# Fitting a minibinder to a Lar family restriction alleviation protein

The binder covers a stretch of strands and neighbouring loops on its target, a restriction alleviation protein of the Lar family. This surface offers nonpolar and aromatic side chains, accessible backbone groups and several glutamates.

Target sequence: MTVCRLCQAEPMLMTKPETDGVISFYVYYVECSGCGVGTKRFSEQSLTADEAIQNAQDQWELMNKVDS

Starting 81-residue binder: NRLDRDIAFLERAFRSYIIMARYNRRQLAAAEAKQQQQPSPHQAKIIARYQQQLEDDRQAYDHNRRVYDIYKEKKALLAAA

A model of the two together, with the target as the first chain:
């Protein structure tokens, strides 16, 4: 993944368990390890894990690519 | 039916938890190696965040495993009635 355009720190793929009241499911997002800027949360409740992770990574790349 | 859908979701979610736990363990080990070579407050923060993610993963997995076992037992009892 591309480094953070703001602070040049490495990004981290974050997992966070959330609940519908009974069952826990993951949301996924990418967040800067330095300044905490991050992508939207993508939920395993509506997406597969692979889809949610890919969406988070794609959004991170869009946020941090400067040459387009 | 709702019970069958929830059981199927839980079975898929277990794979996600296993994959992410493996990923997070690899990331933690790499971060710890960097901290040993060049200690820094930034790297210590990264280590703490991966440690928290691994603990959250374990707790969420254990919680969902308990729910899964309850749902499987309920399904078996309903089938026996």

Two binder helices form the interface. Helix 1 lies against target Ile23, Phe25, Tyr26, Tyr28 and Leu13, while helix 2 runs from target Ser33 past Met12 and Pro17 to Val22.

All structures and outcomes here are computed, and none was measured in an experiment. Each mutant is made from and compared with the incumbent, the best design so far. Substitutions always refer to the binder.

## Mutant 1

What does Y23D/R49N do?

Prediction: Predicted affinity falls sharply. Binder Tyr23 rests on target Leu13, while binder Arg49 meets target Met12 and forms a salt bridge with Glu31. Shorter polar replacements probably forfeit these contacts, though the mutant cannot be placed reliably.

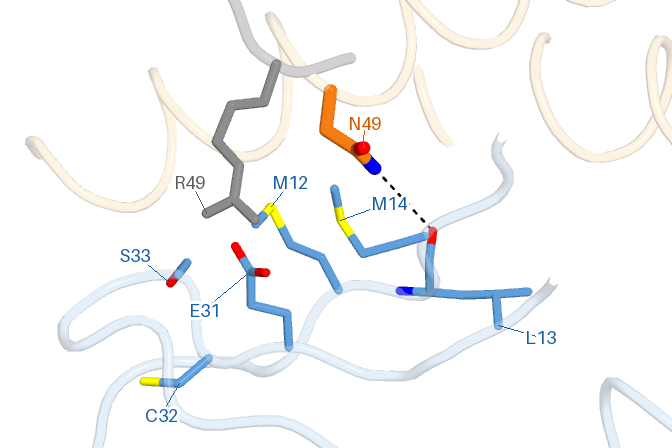
R49N near target Met12 and Glu31, with the old side chain gray, the new one orange and target residues blue. Throughout, dashed lines are the polar contacts of just the one model drawn; the discussion ignores those that don't recur across predictions.

## Mutant 2

How does F9P/I46E/Y50L fare?

Prediction: The modelled interaction gets much weaker, and its geometry is uncertain. Binder Phe9 originally covers target Ile23 and Phe25, and binder Ile46 and Tyr50 share target Met12. Proline may distort helix 1, and the new glutamate may repel target Glu10.

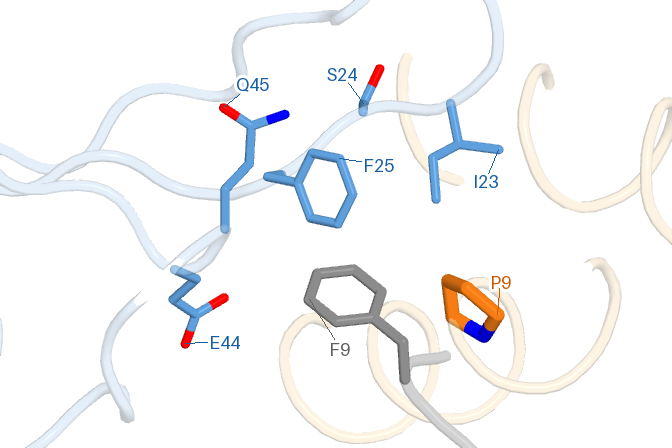
F9P beside target Ile23 and Phe25.

## Mutant 3

What follows from A60E/H63Q?

Prediction: The pair is predicted to destabilize the complex greatly, leaving no dependable arrangement. Glutamate may be too large and polar where binder Ala60 meets target Pro17. Glutamine may miss the hydrogen bond from binder His63 to the target's Val22 backbone.

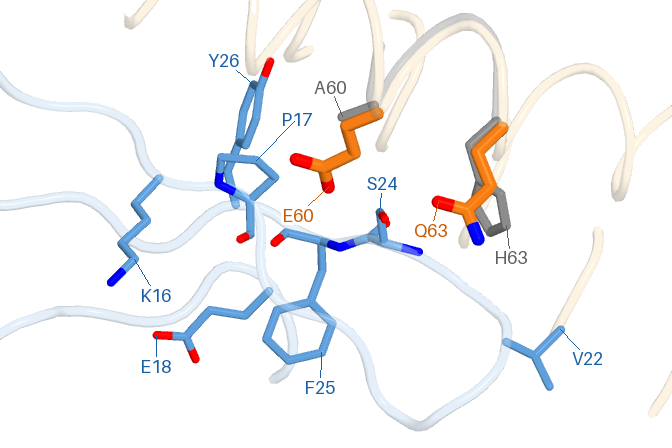
A60E/H63Q laid onto the incumbent's pose, near target Pro17 and Val22.

## Mutant 4

What is the effect of S16V/M20Y/H42S?

Prediction: Predicted affinity is far lower, with no trustworthy placement. Valine lacks the hydroxyl that links binder Ser16 to target Glu44. Tyrosine may crowd the space binder Met20 fills among target Leu13, Thr15 and Tyr28, and serine may lose histidine's contact with target Ser33.

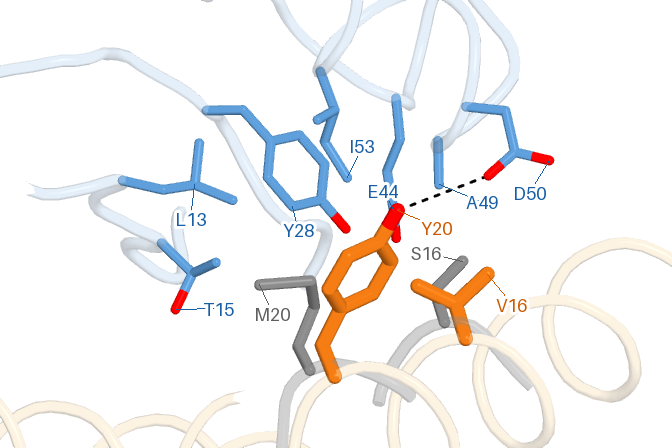
S16V/M20Y with target Leu13, Tyr28 and Glu44.

## Mutant 5

How does the complex respond to R49N/Y50G/H63D?

Prediction: The modelled interaction weakens greatly. The new contacts are unresolved, but the replaced residues engage target Met12, Glu31 and the Val22 backbone, so both ends of helix 2 probably lose support. Glycine may also loosen the helix.

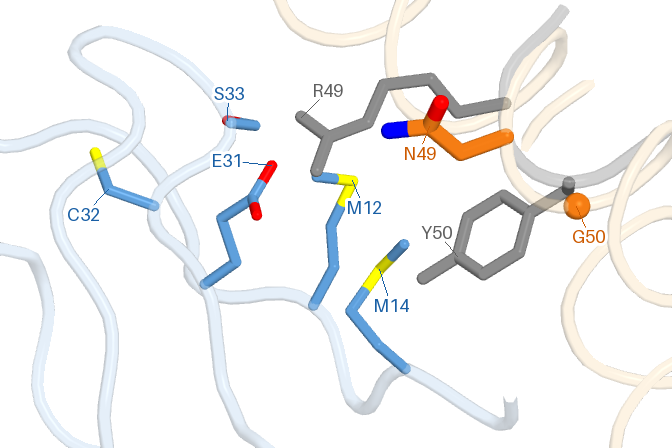
R49N/Y50G near target Met12 and Glu31.

## Mutant 6

What about R49H/A60T/H63V?

Prediction: Predicted affinity falls steeply, and no clear binding mode emerges. Histidine, shorter and mostly neutral, is unlikely to keep arginine's salt bridge to target Glu31. Valine's side chain cannot hydrogen-bond to target Val22, and threonine may crowd target Pro17.

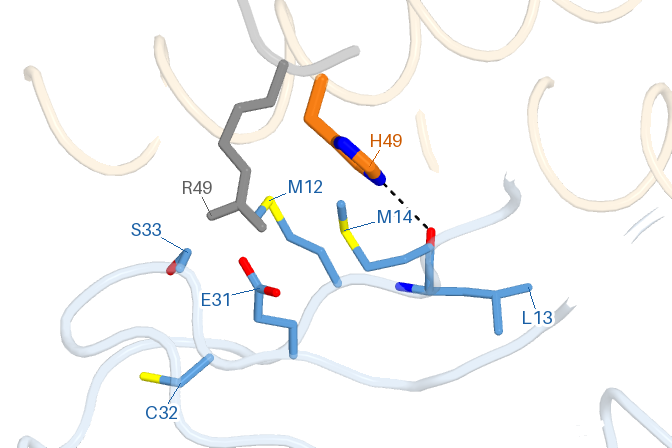
R49H beside target Met12 and Glu31.

## Mutant 7

What happens with N24Y/N64F?

Prediction: These substitutions are predicted to destabilize the complex severely. Binder Asn24 only grazes target Thr15, but binder Asn64 hydrogen-bonds to the target's Ser24 backbone, which a phenyl ring cannot do. Without a reliable structure, that loss is only a plausible cause.

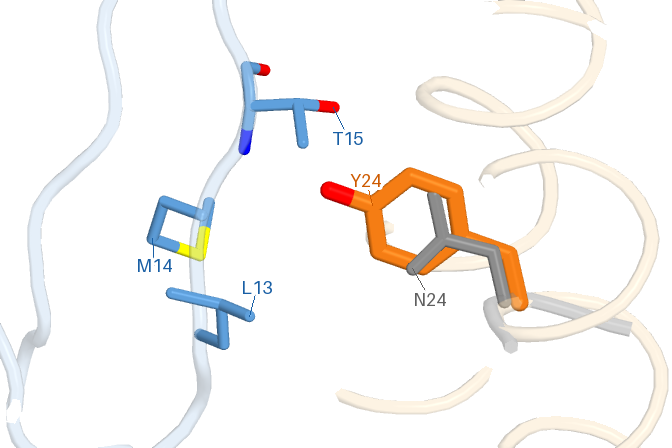
N24Y overlaid on the incumbent's pose, by target Leu13, Met14 and Thr15.

## Mutant 8

How does H63G/N64L compare?

Prediction: Its predicted affinity is much lower, and its position is unsettled. Neither replacement can supply the side-chain hydrogen bonds to the target backbone at Val22 and Ser24, which probably anchor this end of helix 2.

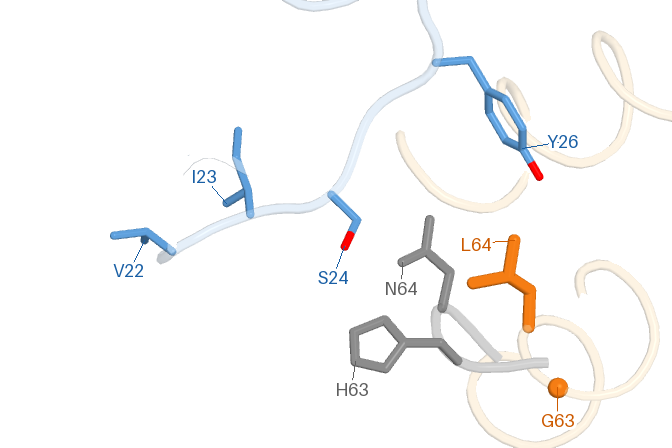
H63G/N64L near target Val22 and Ser24.

## Mutant 9

What does M20Y/R49H/N64W change?

Prediction: The modelled interaction becomes far weaker, with no credible docking. Rings replace the side chains that fit against target Tyr28, pair with Glu31 and bond to Ser24. Crowding and lost polar contacts could both contribute.

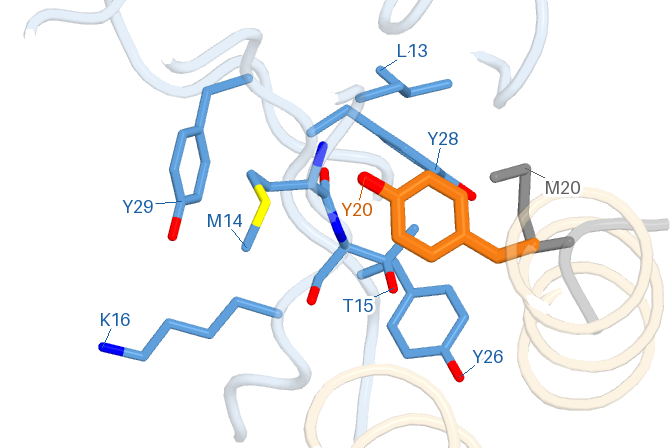
M20Y superimposed on the incumbent's pose, among target Leu13, Thr15 and Tyr28.

## Mutant 10

Where does L28K/H42Q lead?

Prediction: Predicted affinity falls. Binder position 28 has no lasting target contact with either side chain. Binder His42 sits against target Ser33, whereas glutamine only skims Ala9, Ser33 and Gly34. This small difference does not clearly explain the decline.

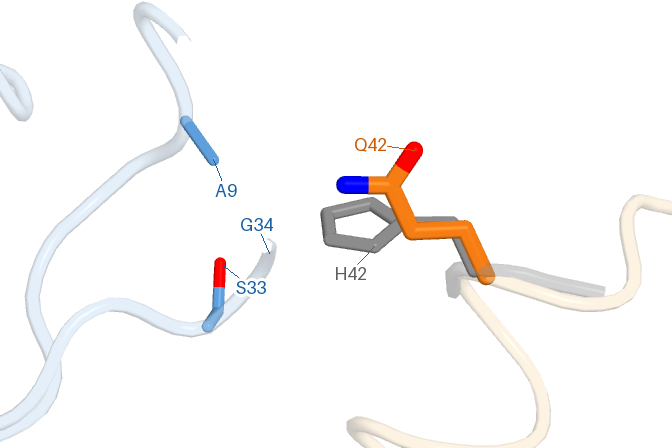
H42Q beside target Ala9, Ser33 and Gly34.

## Mutant 11

What is the effect of S16T/H42Q/D57N?

Prediction: Predicted affinity rises, and all three substitutions enter the new incumbent. Binder Thr16 keeps the hydrogen bond to target Glu44 and adds contact with Ala49, plausibly through its extra methyl group. Binder Gln42 again only brushes the target.

Binder Asp57 hydrogen-bonds to target Thr15 and Tyr26. Asparagine, whose amide can donate as well as accept, bonds to the Thr15 backbone and holds Tyr26 through packing and a backbone hydrogen bond. Binder Gln53 also gains a bond to the target's Thr15 backbone, while binder Met20 loses touch with that residue. Better backbone pairing may explain the gain, though no substitution is tested alone.

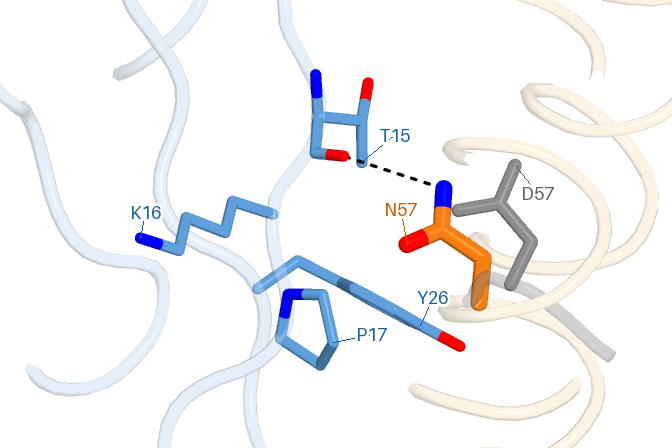
D57N near target Thr15 and Tyr26.

## Mutant 12

How does M20I/D56E fare?

Prediction: The modelled interaction gets stronger, making this mutant the incumbent. Binder Met20 lies against target Tyr28 and Ile53, whereas the branched isoleucine meets target Thr15, Tyr26 and Tyr28. Binder Glu56 keeps aspartate's contact with target Pro17.

Binder Asn24 and Asn57 gain hydrogen bonds to target Thr15, and binder Gln53 gains one to the target's Leu13 backbone. Although binder Ile46 leaves target Met12, the helices seem to sit better on this strand.

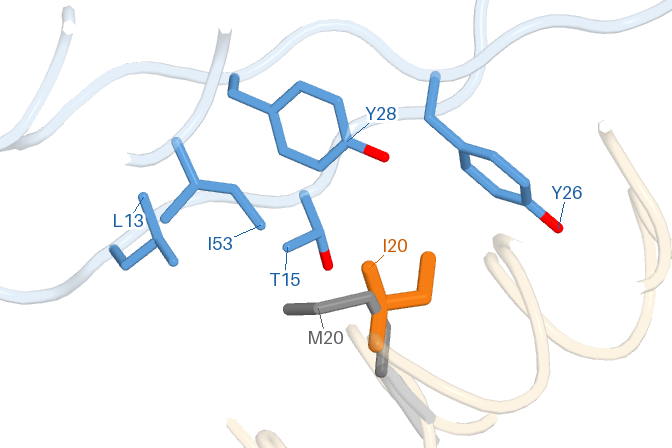
M20I among target Thr15, Tyr26 and Tyr28.

## Mutant 13

What follows from N24Y/Q53T/V67L?

Prediction: Predicted affinity is far lower. Binder Tyr24 adds bonds to the target backbone at Leu13 and Thr15, and binder Leu67 reaches target Ile23 as well as Val22. However, the short Thr53 of the binder loses glutamine's two bonds to that backbone, binder Asn57 loses its bonds to target Thr15, and binder Leu10 leaves target Ile23. The new contacts apparently cannot replace the old network.

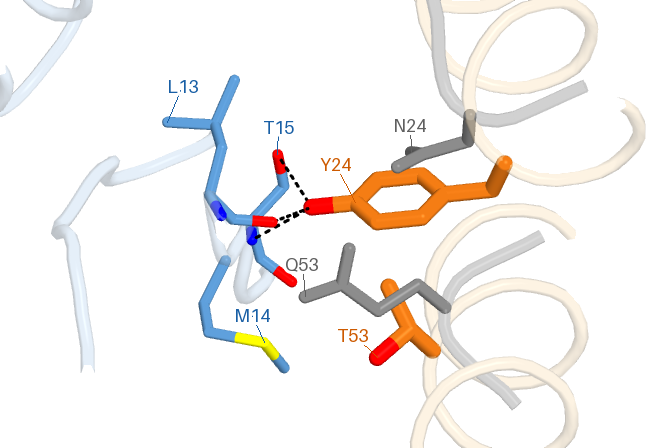
N24Y/Q53T along target Leu13, Met14 and Thr15.

## Mutant 14

What does A13S/V67T do?

Prediction: Predicted affinity is essentially unchanged, so the incumbent stays. Binder position 13 only grazes target Tyr26 either way. Threonine loosens the contact of binder Val67 with target Val22, but its similar shape may limit the cost.

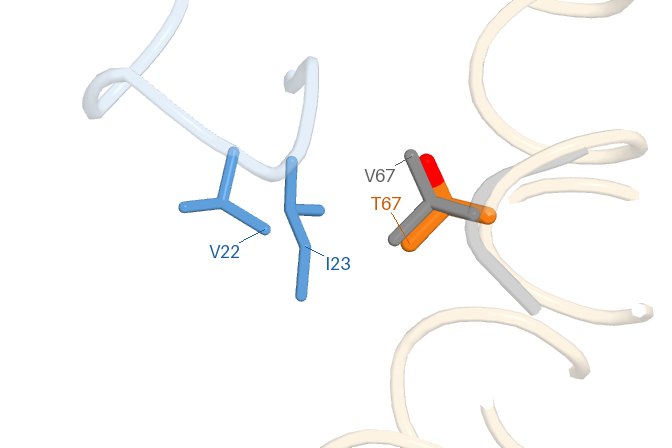
V67T beside target Val22 and Ile23.

## Mutant 15

What happens with L10R/N24V?

Prediction: The pair is predicted to destabilize the complex greatly. Arginine gives up leucine's nonpolar contact with target Ile23, and valine cannot keep asparagine's hydrogen bond to target Thr15. The binder shifts, gaining contacts at target Glu44, Ala49 and Asp50 but losing others at Ile23, Phe25 and Leu13.

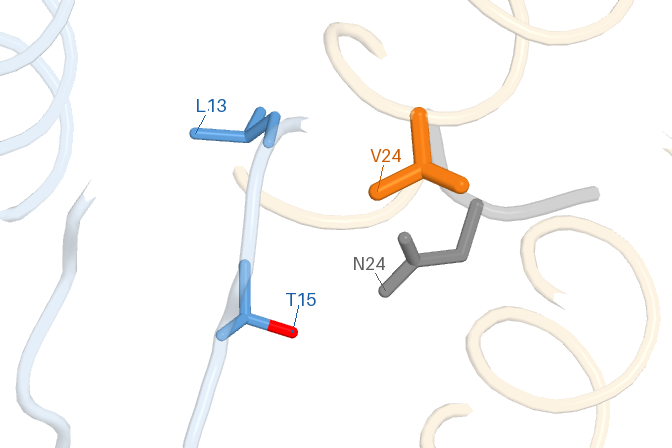
N24V near target Leu13 and Thr15.

## Mutant 16

How does F9M/Y50W compare?

Prediction: The modelled interaction stays about as strong, and neither substitution is kept. Methionine loses the contacts of binder Phe9 with target Ile23, Phe25 and Glu44, while tryptophan still covers target Met12. New links may compensate: binder Gln53 adds a hydrogen bond to target Thr15, and binder Glu56 a salt bridge to target Lys16.

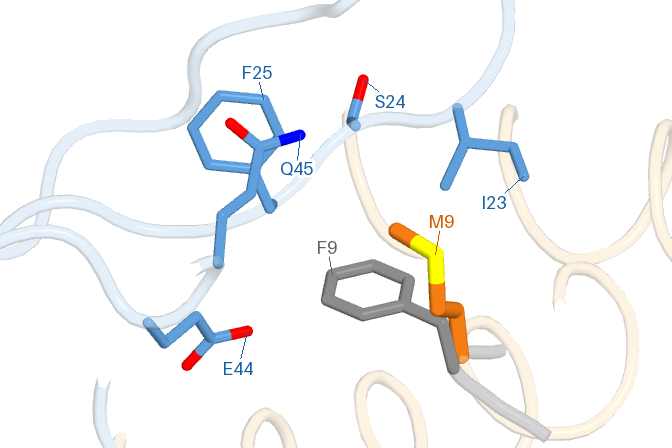
F9M with target Ile23, Phe25 and Glu44.

## Mutant 17

What about D6Y/R49F?

Prediction: Predicted affinity is lower. Binder Tyr6 keeps contact with target Ile23, adds Val22 and hydrogen-bonds to Asp20, while binder Val67 loses target Val22. Binder Phe49 lies on target Met12 and Met14 but cannot form the Glu31 salt bridge, a loss that may outweigh the added contacts.

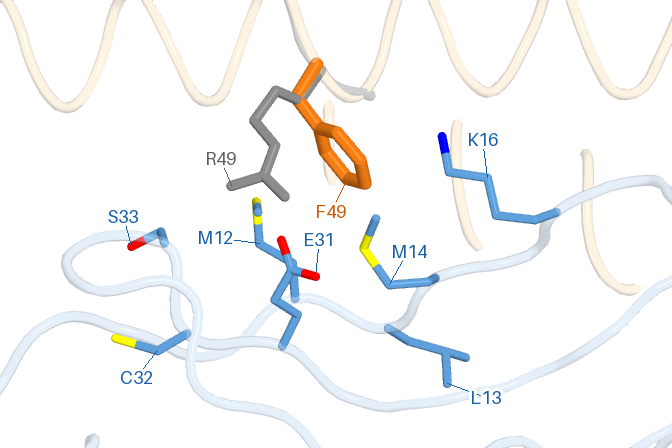
R49F near target Met12, Met14 and Glu31.

## Mutant 18

Where does I19L/R49F/Y50N lead?

Prediction: Predicted affinity falls a long way. Binder Leu19 gains only glancing contacts around target Ala49. The salt bridge to target Glu31 disappears again, and binder Asn50 gives up tyrosine's hold on target Met12. Binder Gln53 and Asn57 each lose a bond to the target backbone, and new contacts at target Glu10 and Ser33 apparently fail to compensate.

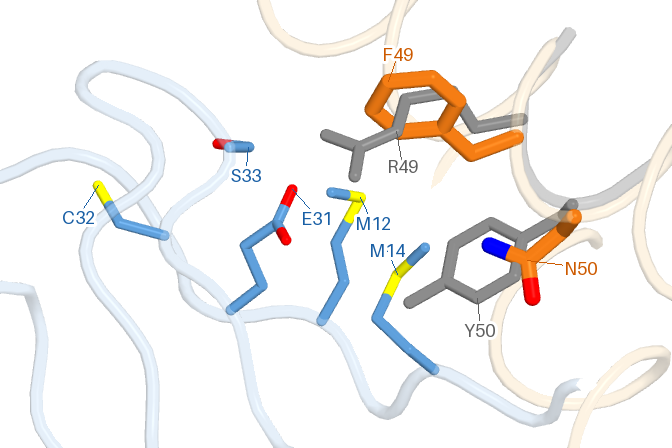
R49F/Y50N beside target Met12 and Glu31.

## Which design comes out best?

Mutant 12, carrying S16T/M20I/H42Q/D56E/D57N, is best overall. Its predicted affinity is far higher than the starting design's, and its interface is modelled with confidence.

Final sequence: NRLDRDIAFLERAFRTYIIIARYNRRQLAAAEAKQQQQPSPQQAKIIARYQQQLEENRQAYDHNRRVYDIYKEKKALLAAA

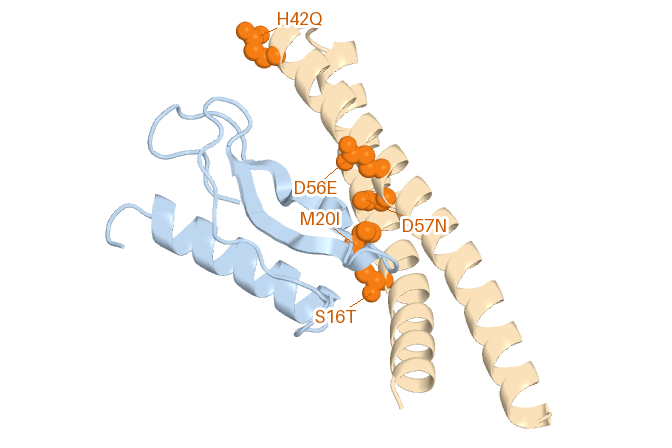
The final complex, with the target pale blue, the binder pale orange and side chains that differ from the start as orange spheres.

## What does this target want from a binder?

Every mutant combines substitutions, so preferences at single positions are inferences. At the centre, the predictions favor amides at binder positions 24, 53 and 57, hydrogen-bonding to the target strand at Leu13 and Thr15. Beside them, compact side chains such as binder Thr16, Ile20 and Ala60 fit around target Tyr26.

On one flank, the predictions favor a long, positive side chain at binder position 49 for target Glu31, and an aromatic ring at 50 for target Met12. On the other, they favor a nonpolar binder Leu10 against target Ile23, with binder His63 and Asn64 bonding to the target backbone at Val22 and Ser24.

Binder positions 9, 13 and 67 appear to tolerate mild changes. The predictions argue against proline or glycine within the helices, bulky rings at binder positions 20, 24 and 64, and trading the salt bridge or central hydrogen bonds for extra packing.